How does a small helical protein take hold of a surface where greasy side chains, charges and exposed backbone lie side by side? It has to cover the nonpolar groups while finding partners for the polar ones it shields from water. That is the problem posed by this site on a bacterial DUF6294 domain-containing protein.

Here is the target: MLEHESPLSSTSDEPQVPRKFERDDIQTRDLMWSAPIHHGDCKLSGLIFGTLDNGPTFRFRSDGTCELLARFYSSDSDDAWVIHNLYLKDVNGTVLFTMPKFSSPGTVTPNQVIDWVRPLLYPAIYFPWITQVTITSSC

And here is our starting binder, 77 residues long: HSLEVMRNAAKVAQLYFELAEKAEKAGLKELADYYDDKINAIQDELAKKVDYSDEEQVEKKVKELKKEIKEFEKENQ

Its first two helices face the target's strands and neighboring residues. Every structure and binding effect we discuss comes from computed models of the complex, and none is measured.

## Design 1: A10S

We begin in helix 1, where the binder's Ala10 only grazes the target's Asp63, Gly64, Thr65 and Leu121. If we make A10S, binding is predicted to improve. Serine hydrogen-bonds to the backbone of Asp63, probably gaining a polar partner for very little added bulk. This becomes the baseline, our best design so far, on which we build.

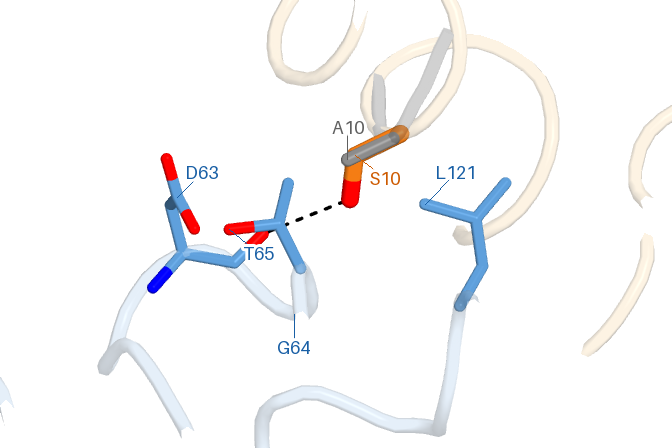
A10S, with the old side chain gray, the new one orange, and target Asp63, Gly64, Thr65 and Leu121 blue. These views use one predicted model apiece and draw its polar contacts as dashes; the description keeps to bonds found in a majority of the models.

## Design 2: E45D

The binder's Glu45, in helix 2, has no lasting contact with the target. Once E45D is in, predicted affinity is about the same. Aspartate finds no partner either, and the baseline stays.

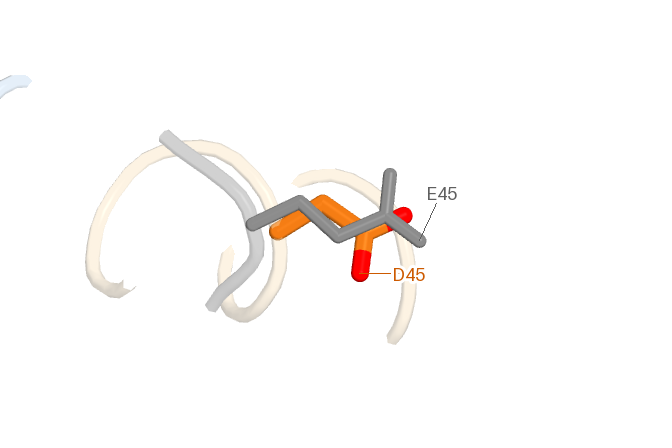
E45D, with no target residue close enough to draw.

## Design 3: E56K and K66R

These mutations alter the binder's Glu56 and Lys66 in helix 3, both off the interface. The modelled hold is neither tighter nor looser. The replacements also stay clear of the target, and we keep neither.

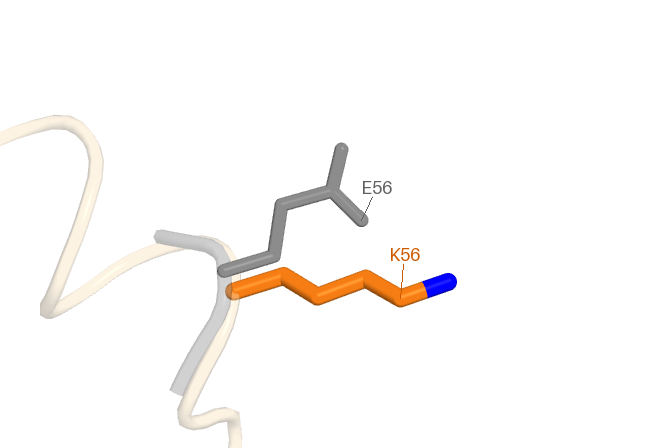
E56K, with no target residue nearby.

## Design 4: S10Q and D44E

Now we lengthen the binder's Ser10, bonded to target Asp63, and its Asp44, which brushes target Arg118. Against the baseline, the pair is predicted to be far weaker.

Yet Glu44 gains a salt bridge to Arg118, and Gln10 bonds to the target backbone at Asp63 and Tyr122. Meanwhile the binder's Gln14 loses its own bond to Tyr122 and its packing against Ala124. Perhaps Gln10 displaces its neighbor, though we cannot separate the two mutations.

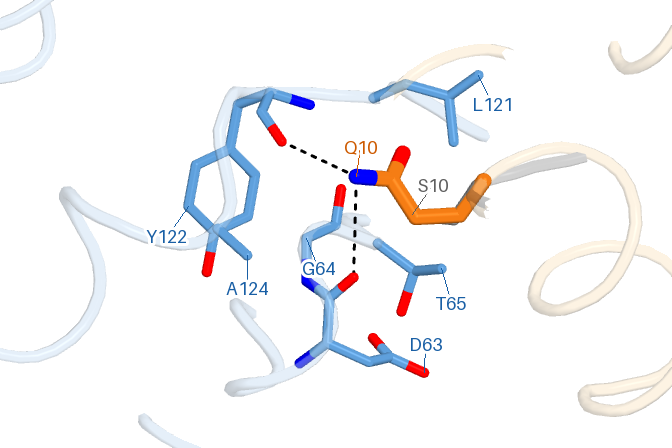
S10Q near target Asp63, Tyr122 and Ala124.

## Design 5: S10Q and F17D

Here S10Q comes with a mutation of the binder's Phe17, whose ring rests against target Phe97, Leu121, Tyr122 and Pro123. The computed effect on binding is severely detrimental, and no reliable bound arrangement emerges. Putting a charge against that nonpolar patch is plausibly costly, but Gln10 may contribute too.

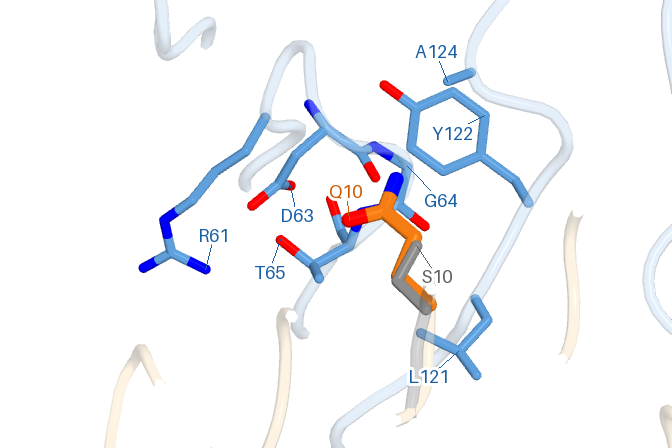
S10Q, laid onto the earlier design's pose, near target Asp63, Gly64 and Thr65.

## Design 6: A47E

The binder's Ala47, in helix 2, leans on target Arg118. The effect of A47E on affinity? Essentially none is expected. Glutamate adds a salt bridge to Arg118, but the binder's Gln43 loses its backbone hydrogen bond to that residue, and packing shifts elsewhere. Gains and losses may cancel, and alanine stays.

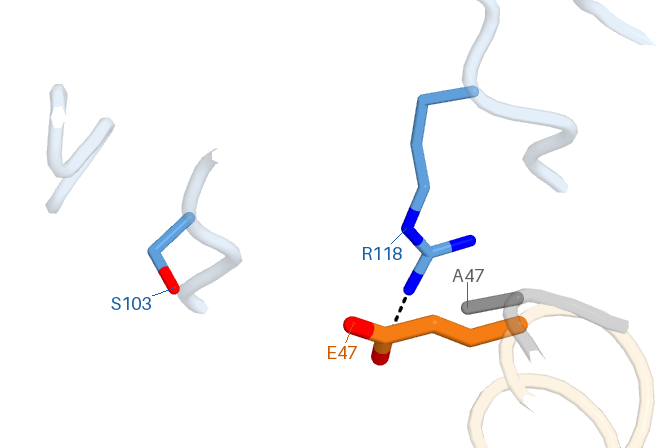
A47E beside target Ser103 and Arg118.

## Design 7: F17M

We return to the binder's Phe17, on the target patch around Phe97 and Leu121. If we make F17M alone, binding is predicted to suffer badly, and the binder can no longer be placed with confidence. Methionine is hydrophobic too, so the patch seems to need the broad, rigid shape of the ring.

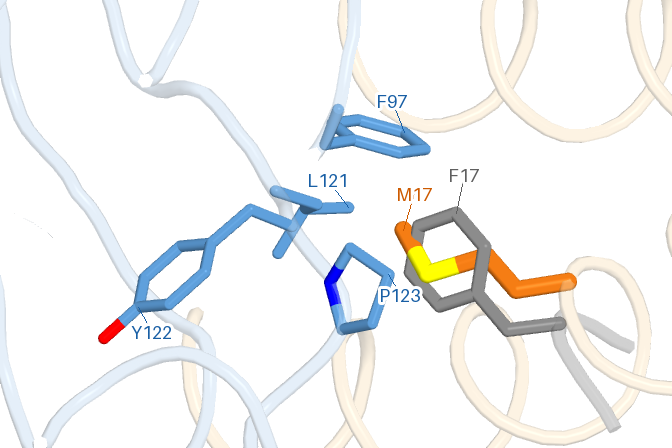
F17M facing target Phe97, Leu121, Tyr122 and Pro123.

## Design 8: R7K and Q43W

The binder's Arg7 forms a salt bridge with target Asp63. Its Gln43, in helix 2, lies against target Leu121 and hydrogen-bonds to that residue's backbone. With R7K and Q43W in place, predicted affinity is lower.

Lysine loses the salt bridge. Tryptophan keeps a bond to Leu121 and reaches target Phe97, Pro100 and Leu120, but the binder's Met6, Asn40 and Ala47 lose packing. Either mutation could be responsible.

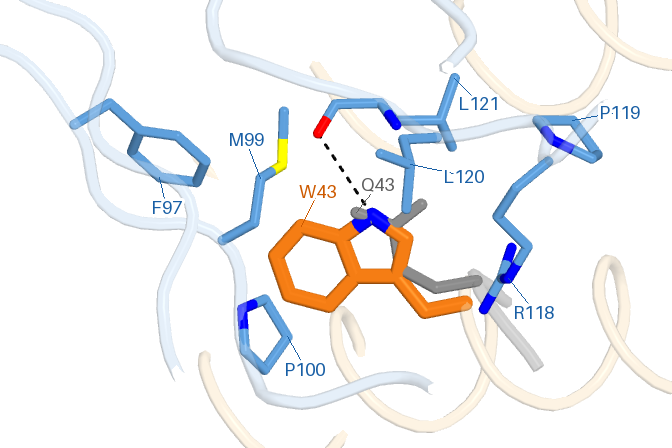
Q43W among target Phe97, Pro100, Leu120 and Leu121.

## Design 9: L3W and F17I

We enlarge the binder's Leu3, which touches target Arg61, and swap the Phe17 ring on the nonpolar patch for isoleucine. The modelled hold is far looser, with no trustworthy complex to inspect. Losing the ring could suffice, as F17M suggests, so the role of Trp3 is unclear.

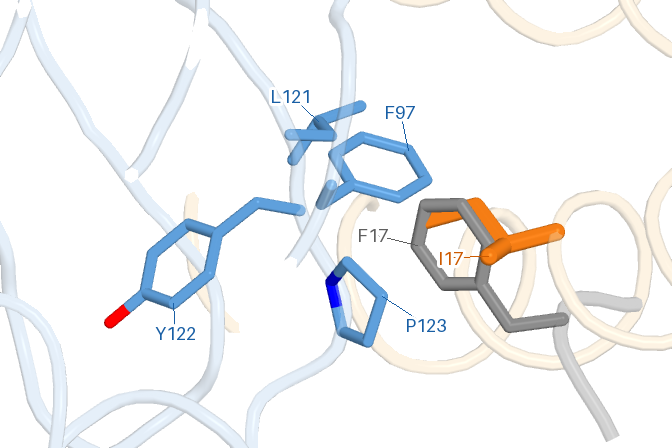
F17I opposite target Phe97, Leu121, Tyr122 and Pro123.

## Design 10: A26L

The binder's Ala26 sits in helix 1 without engaging the target. A26L and the baseline are predicted to be roughly equivalent. Leucine makes no steady contact either, so its extra surface presumably goes unused, and we leave it out.

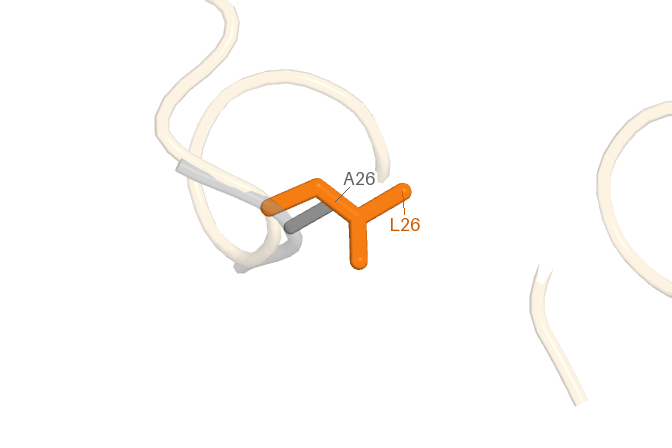
A26L, with no target residue within drawing range.

## Design 11: Q43D

This time the binder's Gln43, partner to target Leu121 and Arg118, changes alone. The computed effect on binding is detrimental. Aspartate hardly reaches those residues, and the hydrogen bonds disappear. It is shorter and lacks glutamine's amide donor, which probably makes it a poor match for this backbone.

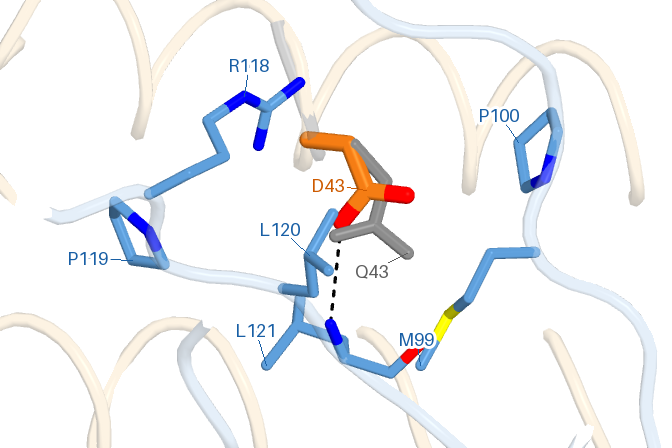
Q43D near target Arg118, Leu120 and Leu121.

## Design 12: L3D and Q14I

The binder's Leu3 meets target Arg61, while its Gln14 bonds to the target backbone at Tyr122 and Ala124. The expected effect of L3D with Q14I on affinity is a large loss. No dependable complex appears. Isoleucine's side chain cannot make those bonds, a likely cost, although Asp3 may share the blame.

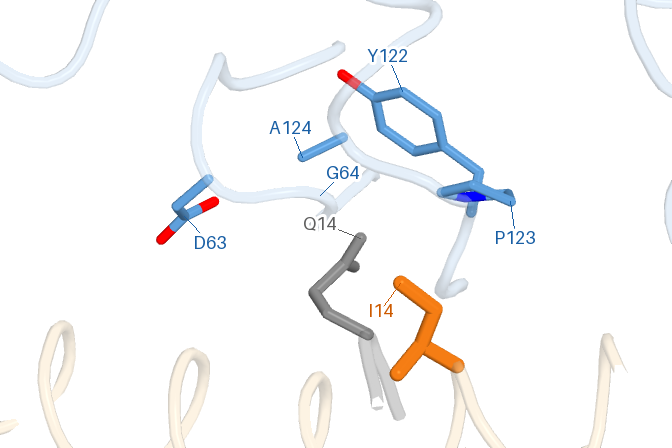
Q14I beside target Tyr122, Pro123 and Ala124.

## Design 13: L3R and S10W

Suppose we replace the binder's Leu3, against target Arg61, and its Ser10, bonded to target Asp63. With L3R and S10W, binding is predicted to be severely compromised, and the binder's placement becomes uncertain. Tryptophan may be too bulky, the arginines may repel, or both.

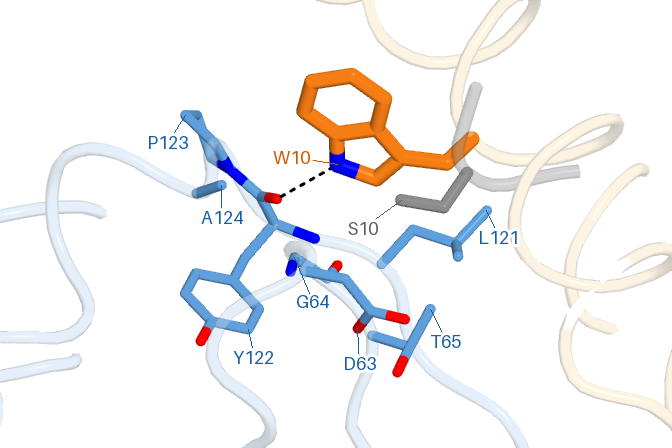
S10W near target Asp63, Gly64, Thr65 and Leu121.

## Design 14: I42Y and Q43I

The binder's Ile42 skims target Leu121, the residue to which Gln43 bonds. Once I42Y and Q43I are in, predicted affinity falls. Both new side chains press against Leu121, and Ile43 also meets target Pro100, but the hydrogen bonds at position 43 are gone. Extra packing apparently does not replace them.

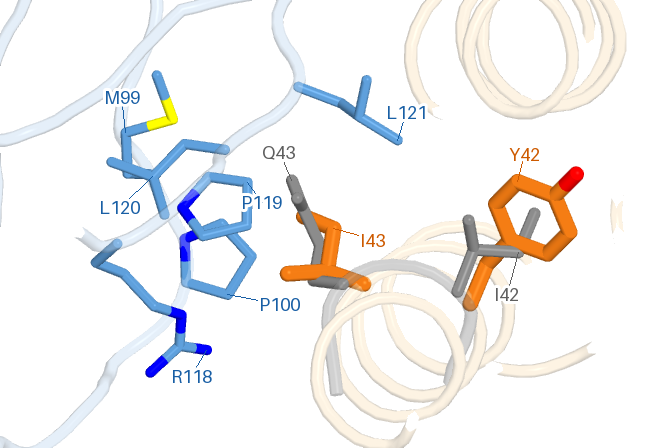
Q43I and I42Y near target Pro100 and Leu121.

## Design 15: S10R

Now the only mutation is at the binder's Ser10, next to the backbone of target Asp63. The modelled hold is far looser, and there is no convincing bound structure. Arginine might seem suited to a nearby aspartate, but every large residue tried here accompanies a steep drop, suggesting that space is limited.

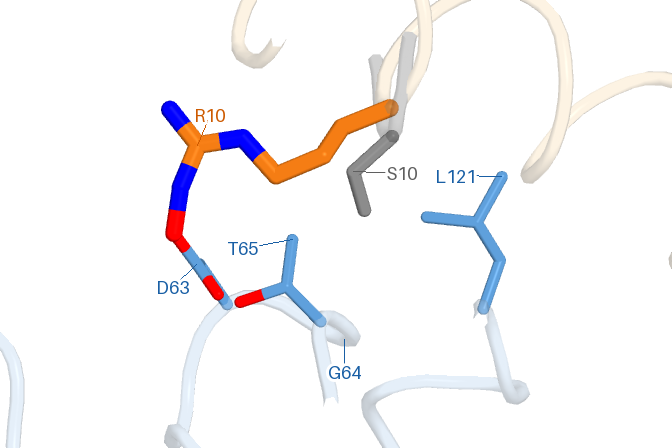
S10R beside target Asp63, Gly64, Thr65 and Leu121.

## Design 16: E21M and K49G

Neither the binder's Glu21, in helix 1, nor its Lys49, in a loop, has a steady target partner. Against the baseline, E21M with K49G is predicted to be far stronger.

Met21, one turn beyond Phe17, settles against target Pro123, Ile125 and Tyr126, while Gly49 remains unengaged. The extended hydrophobic contact is the likelier explanation, though glycine could help by changing the loop. Both mutations enter the baseline.

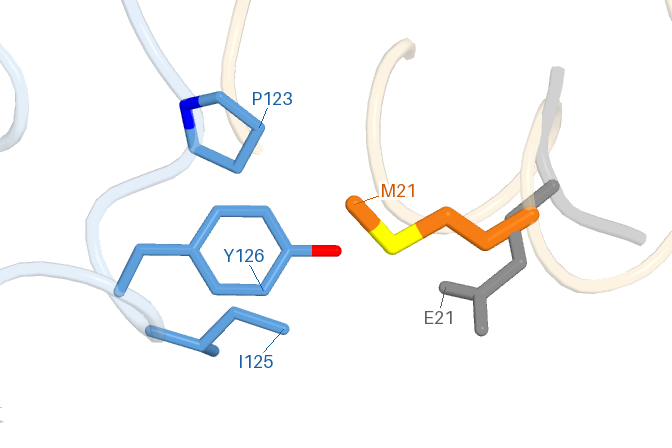
E21M with target Pro123, Ile125 and Tyr126.

## Design 17: Q43F

In this baseline, the binder's Gln43 still touches target Leu121 and bonds to its backbone. The computed effect of Q43F on binding is strongly detrimental. The ring contacts target Met99, Pro100 and Leu121, but the hydrogen bond is lost, as is packing between binder Met6 and target Glu67. Glutamine seems to combine reach, polarity and modest bulk as none of its replacements does.

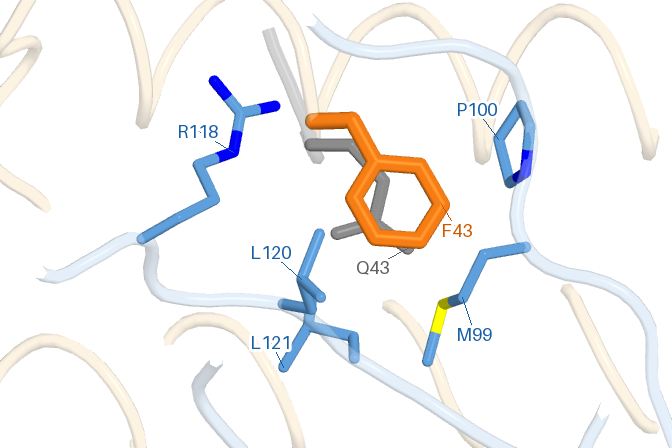
Q43F among target Met99, Pro100 and Leu121.

## What this target wants

The best design overall carries A10S, E21M and K49G, and is predicted to bind far better than the start: HSLEVMRNASKVAQLYFELAMKAEKAGLKELADYYDDKINAIQDELAKGVDYSDEEQVEKKVKELKKEIKEFEKENQ

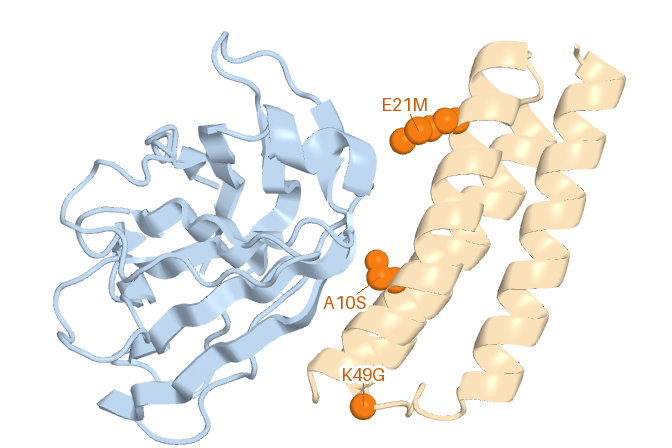
The final complex, with the target pale blue, the binder pale orange, and side chains that differ from the start as orange spheres.

The predictions favor a binder that combines hydrogen bonds to the target's backbone with well-fitted nonpolar contacts. Along helix 1, that means a small hydroxyl at position 10, an aromatic ring at 17 and, on the evidence of paired mutations, glutamine at 14 and methionine at 21. The best design also retains Leu3, Met6 and the salt bridge from Arg7 to target Asp63. On helix 2, the predictions favor glutamine at 43, bonded to target Leu121, with the binder's Leu46 packed alongside.

They argue against bulk at position 10, giving up the ring at 17, and trading the amide at 43 for an acid or a hydrophobe. Added salt bridges to target Arg118 bring no evident gain, and a design with more contacts can still be predicted to bind less well.